The target is an AAA+ ATPase domain-containing protein from Bacteria candidate phyla.

Target sequence: MRNILLTGKPGVGKTTLILKVLGSPNLDARGFYTREIRKGNVRLGFELVEIGGSRRDVFAHIGFEKIHRVGKYGVDISVLEEIGAEAIKKGIEEKSLIVIDEIGKMELYSKRFREAVTLALNSSSPVLATITMSPLPFVKDIKQRKDVSILEVTRNNRDELLRKLIKKLEGLK

Starting minibinder: QLNFDDDDDDDYGSDSRPEVLKALLEWYIDEAKKMKNKEEFRKFSKAFVPMLENVMKVLDEEEEEEEEEQ

A model of the two together, with the target as the first chain:
């Protein structure tokens, strides 16, 4: 099984789990993760950060006036496509581990991103991703694939999942 | 370095307009510190007022939506 998708409630620690996995055993990975932009208790938006490269940019922000929005956040699709989808493409070409955080409402506005995800899942590259619990059609199609394993992250299983993921990814090397 | 507990600060408690404004200003100042030259500063500085106006519009829309749901 080469495609592992993590689900779970917002704020349960999915991004942190991915980053801990990438820190040990220092895997050669491509892709991106997103992180919250916060000042105190106020969440202003999200930053998209390239894995396996140095690019990063504000992906979504309360101050963005964009045609694509999720809740109060305007979404800059070009950041996702130019950094995120391109990093996925590089991972496919290199046959490296592809990490995607997140296959979610904001990201799924982009047809380029949906196509990149599908190509990654169909490729020989292993995929480690987070995926929204929202029942979007694209999400449902991915979750029904026979070549995808879905693991729910909870507050109670995070440490066990970390160890399992590291062991599994070491087995793919 | 990475702590799972830092991920558990979610959507309880509404943010007041002064709290949002303070957060926006703090973020904006921190981003401005990353600017490497005068042209970057000028371009980024020109974005502030439009960004603030959009934040206020977003907050007004949330208040209207909450009132309609009641």
């Amino acid at each position: 099984m080469r495609n592992i998708l993590l689900t779970g409630k917002p704020g349960v620690g999915k991004t942190t789990l991915i980053l801990k996995v990438l820190g040990s055993p220092n895997l050669d990975a491509r892709g991106f993760y997103t992180r919250e932009i916060r000042k105190g208790n106020v969440r202003l938006g999200f930053e998209l950060v390239e894995i396996g490269g140095s690019r990063r940019d504000v992906f979504a922000h309360i101050g963005f006036e964009k045609i694509h929005r999720v809740g109060k956040y305007g979404v800059d699709i070009s950041v996702l496509e130019e950094i995120g989808a391109e990093a996925i493409k590089k991972g496919i070409e290199e046959k490296s581990l592809i990490v995607i955080d997140e296959i979610g409402k904001m990201e799924l506005y982009s047809k380029r991103f949906r196509e990149a995800v599908t190509l990654a899942l169909n490729s020989s590259s292993p995929v480690l991703a987070t995926i929204t619990m929202s029942p979007l059609p694209f999400v449902k199609d991915i979750k029904q694939r026979k070549d995808v394993s879905i693991l729910e992250v909870t507050r109670n299983n995070r440490d066990e999942l970390l160890r399992k993921l590291i062991k599994k990814l070491e087995g793919l090397k | 370095q990475l702590n799972f507990d830092d991920d558990d600060d979610d959507d309880y408690g509404s943010d007041s307009r002064p709290e949002v404004l303070k957060a926006l200003l703090e973020w904006y100042i921190d981003e401005a510190k990353k600017m490497k030259n005068k042209e970057e500063f000028r371009k980024f500085s020109k974005a502030f007022v439009p960004m603030l106006e959009n934040v206020m519009k977003v907050l007004d829309e949330e208040e209207e939506e909450e009132e309609e749901e009641q």

All structures and outcomes here are computed predictions, with no lab measurement behind them.

## Variant 1

After D7N, K57Q, V58I and E62Q, the binder is predicted to lose affinity relative to the starting design. I58 meets the target's I62 and K72 just as valine does, and the other three positions have only marginal contacts. The binder settles differently, however: its E61 loses a salt bridge to the target's R69, and its N54 leaves the target's G63. These indirect losses may explain the drop.

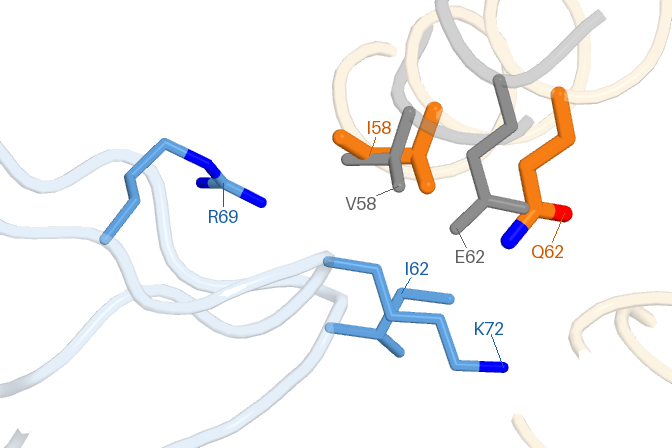
V58I and E62Q near target I62, R69 and K72, with old side chains gray, new ones orange and target residues blue. Dashes in these pictures mark polar contacts in a single prediction; the text goes by what most predictions agree on, which may be fewer bonds.

## Variant 2

F4Y, D9H, W27S and M51S together are likely to be very detrimental to binding, compared with the best design so far. The variant cannot be placed reliably on the target. In the starting design, W27 in helix 1 lies against the target's I37, K39, L44 and H61, while M51 in helix 2 covers the target's G63 and F64. Serine is probably too small and polar to replace either.

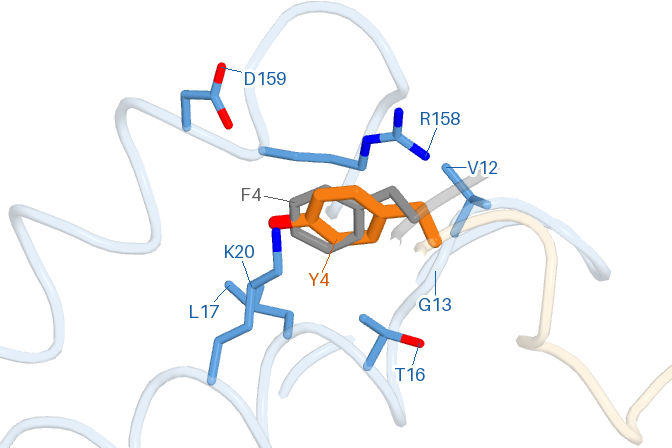
F4Y with target T16, L17, K20 and R158.

## Variant 3

With L2M, F4S, D9Q and V55Q, the binder is predicted to hold the target far more loosely, and no dependable complex emerges. F4S removes a ring that rests on the target's T16, L17, K20 and R158. V55Q puts an amide where valine meets the target's nonpolar I62. Either loss of hydrophobic contact could contribute.

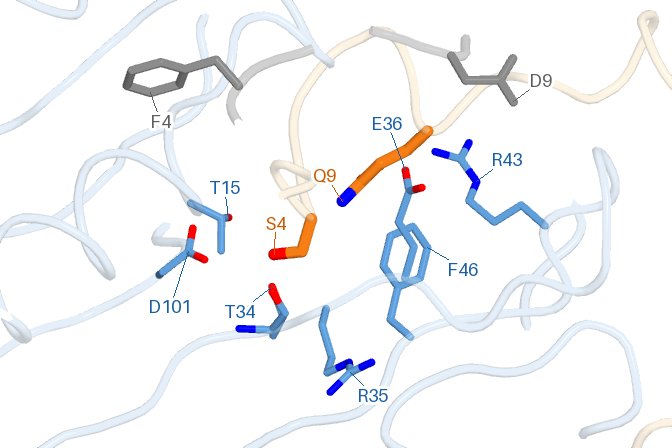
F4S and D9Q laid onto the earlier pose, near target T15, E36, R43 and F46.

## Variant 4

After L2F, D8Q, A23D and E61Y, the expected result is a large loss in affinity, with the binder's position left uncertain. The binder's A23 sits against the target's V42 and L44, a nonpolar spot where burying an aspartate should be costly. Tyrosine at 61 also lacks the charge that pairs with the target's R69.

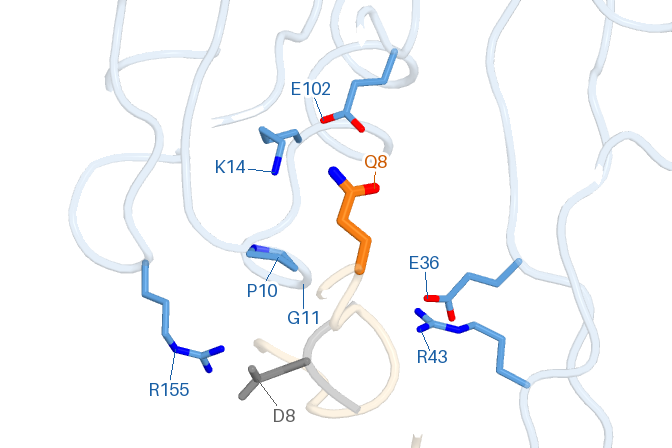
D8Q laid onto the earlier pose, near target G11, K14, E36 and R43.

## Variant 5

D7L, D30W, V58Y and E61Q are predicted to harm binding severely. The binder loses its salt bridges to the target's K39 and R69: W30 merely leans on the lysine, and Q61 makes no lasting contact. Y58 keeps the target's K72 but loses I62, and L7 only grazes the target's R43. As the binder moves, its N54 trades hydrogen bonds with the target backbone at I62 and F64 for one at G63. The lost charge pairs are a plausible cause.

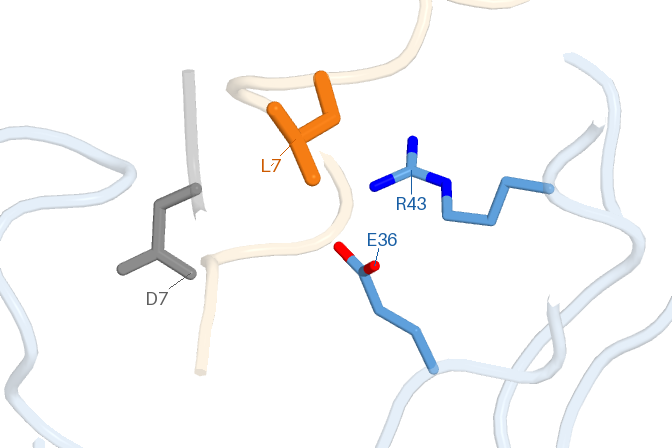
D7L near target E36 and R43, with the old binder laid onto the new pose.

## Variant 6

With L2F, N3S, F4Y and L24F, the binder is predicted to bind more tightly than the best design so far. Where L24 only brushes the target's L44 and H61, F24 rests against H61, and the binder's M51 now reaches that histidine too. An aromatic ring may fill this space better than leucine.

In the N-terminal loop, S3 forms a backbone hydrogen bond with the target's T16. Y4 retains the contacts of phenylalanine and adds the target's G13, while F2 keeps the target's L19 but lets go of K20. No substitution can be credited alone, and all four are carried forward. L2F and F4Y also appear in variants 4 and 2, respectively, so their partners there probably account for those losses.

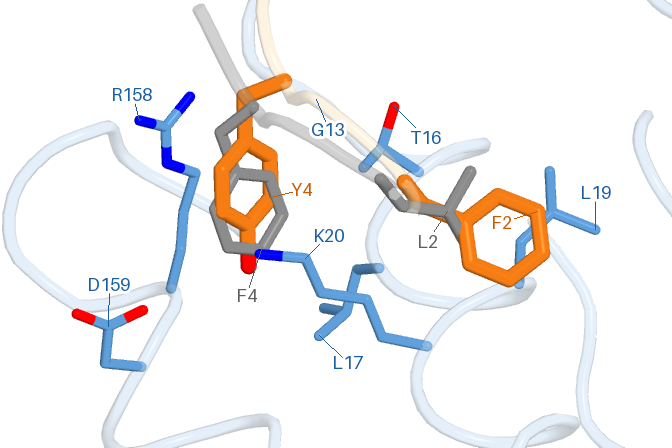
F4Y and L2F with target G13, T16, L19, K20 and R158.

## Variant 7

After D7S, W27H, N54W and V55W, predicted affinity falls far below that of variant 6, and the model finds no trustworthy placement. Histidine offers less surface than W27 for the patch around the target's I37 and L44. In helix 2, bulky tryptophans replace N54, which hydrogen-bonds to the target backbone, and V55, which meets the target's I62. They may crowd this close approach.

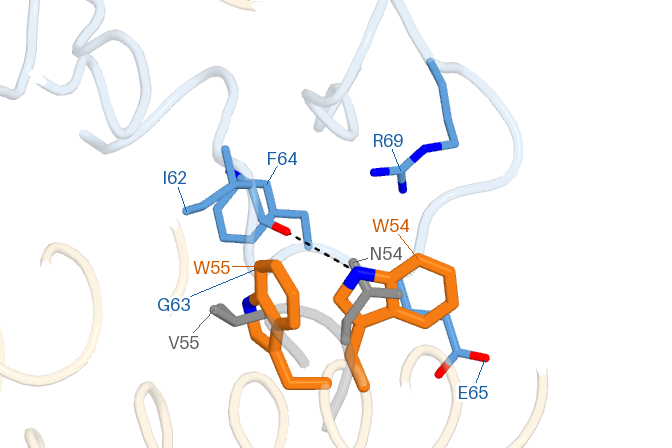
N54W and V55W with target I62, G63, F64 and E65.

## Variant 8

F2I, D7E, Y12I and F24A are likely to be strongly detrimental to binding. Positions 2 and 7 lose the target's L19 and G11, respectively, while position 12 has no stable contact before or after. A24 gives up the target's H61 and only skims L44, which is consistent with a ring being useful here. The binder's D15 also comes away from the target's V42.

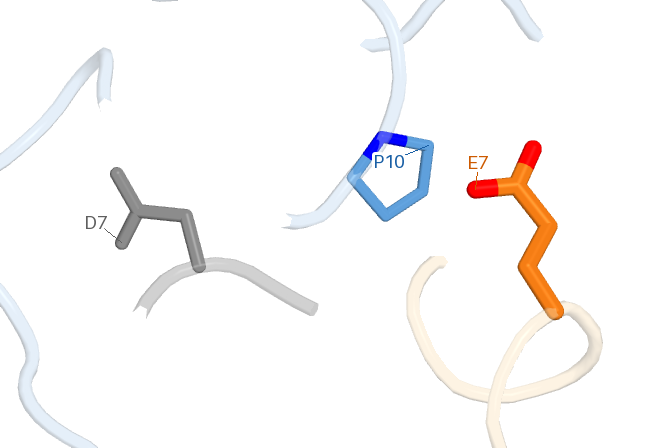
D7E near target P10, with the old binder laid onto the new pose.

## Variant 9

With D15P, M35K, V49A and M56L, the binder is predicted to grip the target more tightly than variant 6. Only position 15 makes steady contact, lying against the target's V42 both before and after. Proline may suit that nonpolar neighbor better than a charged aspartate, and it may stiffen the loop.

Elsewhere, the binder's N54 moves its hydrogen bonding from the target backbone at I62 and F64 to G63 and settles against F64, while the binder's E26 loosens from the target's K39. The contacts do not clearly explain the gain. All four substitutions are kept, making this the best design so far.

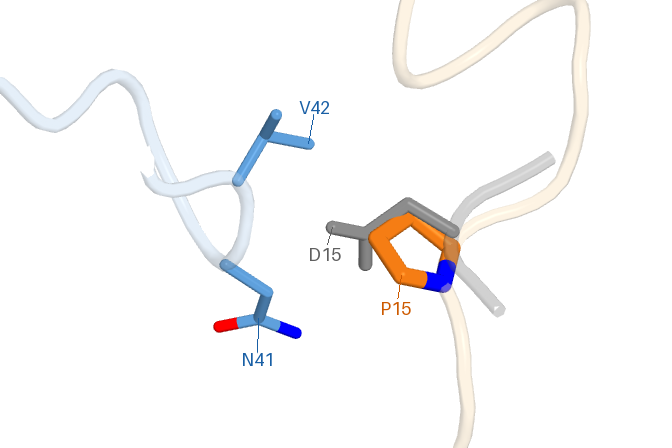
D15P beside target N41 and V42.

## Variant 10

After A23I, E26S, D30N and M51Q, the binder is expected to lose much of its affinity, and its placement becomes unreliable. Isoleucine is nonpolar but may be too large for the space beside the target's V42 and L44. N30 cannot form the salt bridge to the target's K39, and Q51 brings a polar group to where methionine covers the target's H61, G63 and F64.

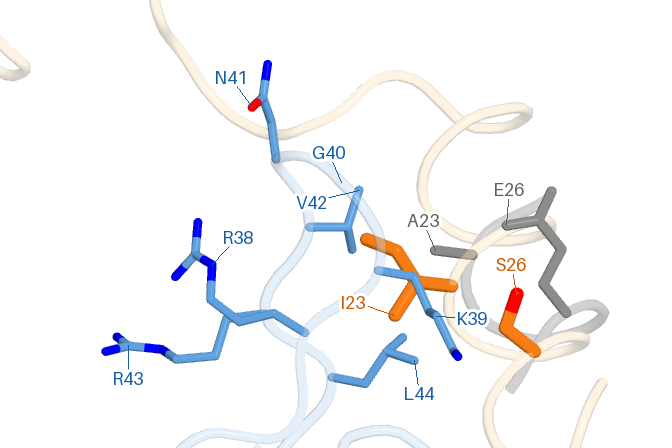
A23I and E26S laid onto the earlier pose, near target K39, V42 and L44.

## Variant 11

F2L, Y4F, S14G and V55T are predicted to be highly unfavorable for binding. Positions 2 and 4 revert to their starting residues and still engage the target, L2 at K20 and F4 at T16 and R158. Position 14 stays clear of it. T55 resembles valine in shape but carries a hydroxyl, and it loses the target's I62. The binder also slips, parting its N54 from the target's G63 and F64 and its E61 from the target's R69. This suggests that the trouble lies along helix 2.

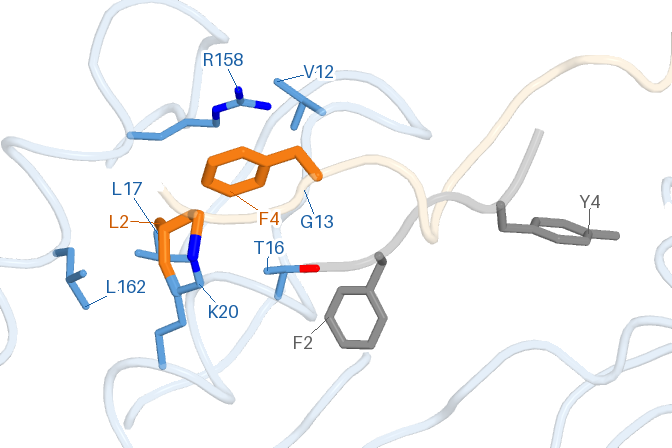
Y4F and F2L near target T16, K20 and R158, with the old binder laid onto the new pose.

## Variant 12

With A23E, N54L, V58M and E61Q, modelled binding is far looser than for the best design so far, and no credible pose is found. Glutamate brings both bulk and charge to the target's V42 and L44. Leucine has no polar side chain to offer the target backbone at G63, and glutamine removes the charge facing the target's R69. Any of these could matter.

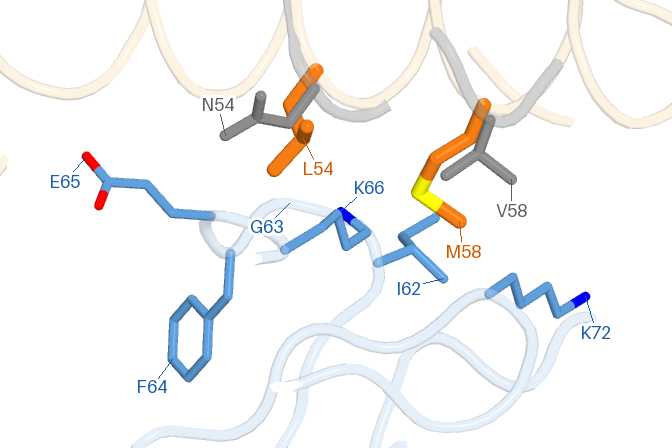
N54L and V58M laid onto the earlier pose, near target I62, G63, F64 and K72.

## Variant 13

After E19Q, F24V, E61I and E62K, a large loss in affinity is predicted. V24 no longer rests on the target's H61, and I61 forfeits the salt bridge to the target's R69. Q19 stays marginal by the target's V42, while K62 brings a positive charge near the target's K72. In the adjusted pose, the binder's E26 and N54 pick up contacts and its F2 leaves the target's L19. The gains apparently cannot offset the missing ring and charge pair.

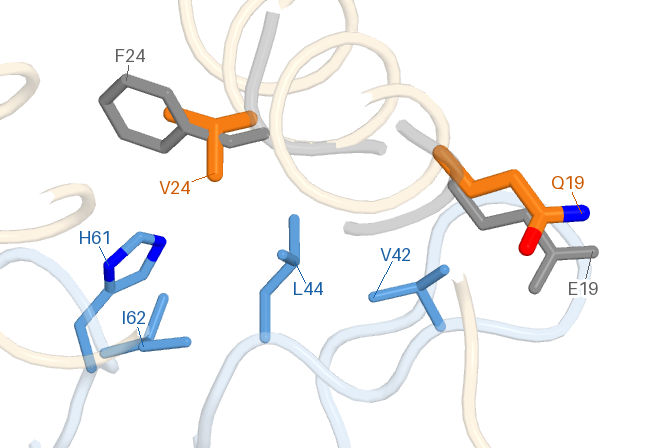
F24V and E19Q with target V42, L44, H61 and I62.

## Variant 14

F2Y, D5L, D6S and L25F are likely to be about neutral for binding. The binder moves, with Y2 losing the target's L19 and S6 giving up aspartate's hydrogen bond to the target backbone at G13. L5 gains the target's T15, and position 25 remains out of contact. Either these changes cancel or the loop contacts count for little. Variant 9 remains the best design so far.

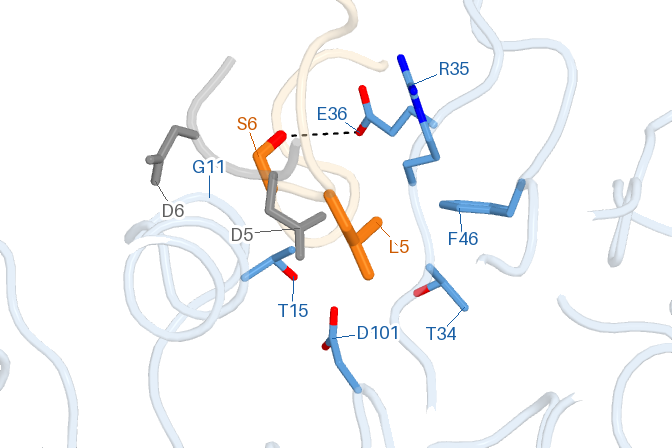
D6S and D5L near target G11 and T15, with the old binder laid onto the new pose.

## Variant 15

With D5I, P15L, M51L and V55M, the binder is predicted to bind far more weakly, and in a different orientation. Position 15 moves from the target's V42 to I62, and I5 brushes the target's R43 and F46. L51 retains the target's G63 but not H61 or F64, and M55 loses the target's I62. Every new side chain is nonpolar, so shape seems to matter as well as hydrophobicity.

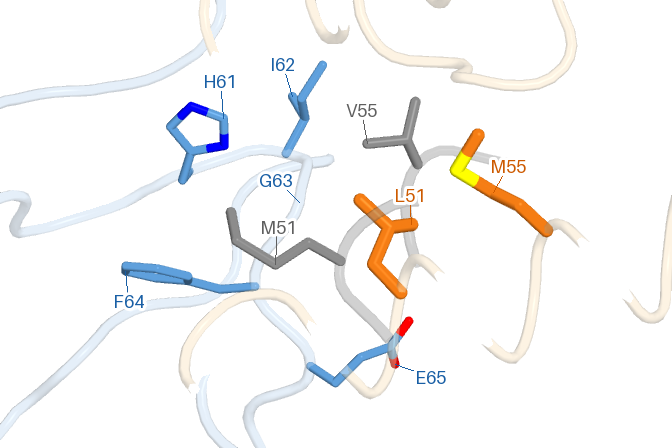
M51L and V55M with target H61, I62, G63 and F64.

## Variant 16

After D6L, D8W, F24K and E26N, computed affinity drops steeply. D8W removes a charge that sits close to the target's like-charged E36, and new contacts appear: W8 with the target's P10, L6 with its F46, V70 and M106, and N26 with its K39. But L6 loses the hydrogen bond to the target's G13, and K24 moves from the target's H61 to I62.

Helix 1 is displaced, with A23 leaving the target's L44 for K39 and W27 leaving K39 for the target's V58. Extra loop contacts do not seem to compensate for disturbing this helix.

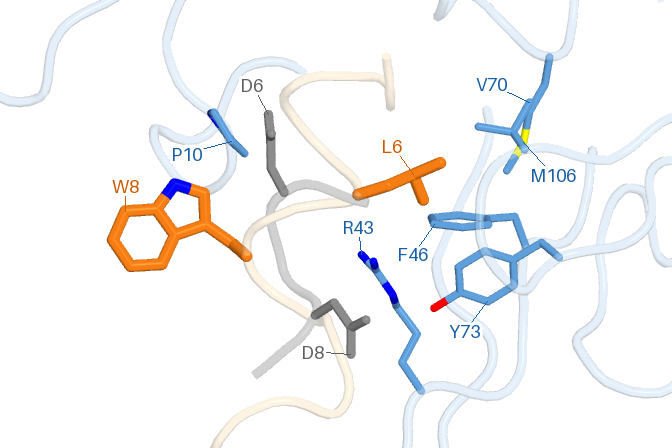
D6L and D8W near target P10, F46, V70 and M106, with the old binder laid onto the new pose.

## Variant 17

Y4W, A23L, D30A and V55W are predicted to be very damaging to binding, leaving no well-defined complex. By this stage Y4 only grazes the target's T16, so there is little contact to lose there. More plausibly, L23 and W55 overfill the spaces by the target's V42 and I62, while A30 removes the partner of the target's K39.

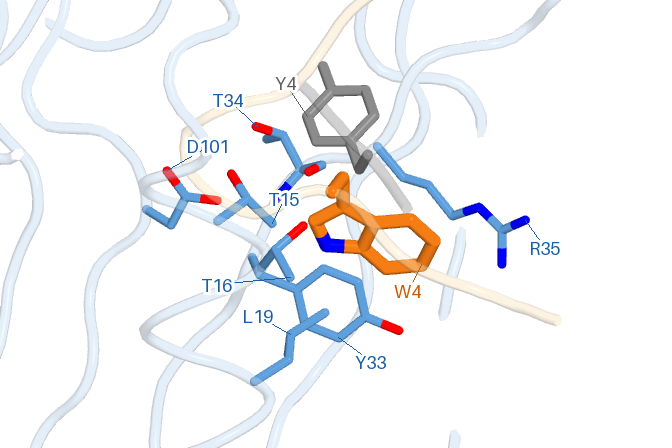
Y4W laid onto the earlier pose, near target T15, T16 and L19.

## The best design

Variant 9 is the best overall, carrying L2F, N3S, F4Y, D15P, L24F, M35K, V49A and M56L. Its predicted binding is far better than that of the starting design, and its interface is modelled with confidence.

Final sequence: QFSYDDDDDDDYGSPSRPEVLKAFLEWYIDEAKKKKNKEEFRKFSKAFAPMLENVLKVLDEEEEEEEEEQ

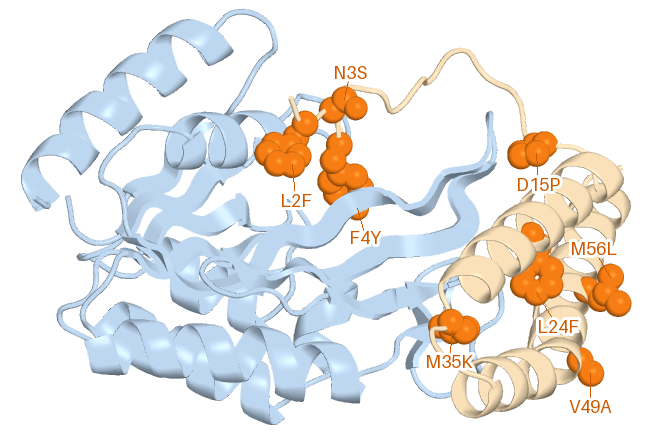
The whole final complex, with the target pale blue, the binder pale orange and side chains that differ from the start as orange spheres.

## What the target wants

Because substitutions always come in groups, preferences at single positions are inferences. On helix 1, the predictions favor a small A23 against the target's V42 and L44, an aromatic F24 on its H61, and a broad W27 across its I37, K39, L44 and H61. On helix 2, they favor a flexible, nonpolar M51 over the target's H61, G63 and F64, a polar N54 that hydrogen-bonds to the backbone there, and compact valines at 55 and 58 by the target's I62 and K72. Acidic D30 and E61 pair with the target's K39 and R69.

In the binder's loop, P15 against the target's V42 accompanies a predicted gain, while the N-terminal contacts with the target's L19 and G13 appear more negotiable. The predictions argue against bulk or charge at 23, smaller rings or non-aromatic residues at 24 and 27, larger or polar residues at 55, replacing M51 or N54, and removing either salt bridge.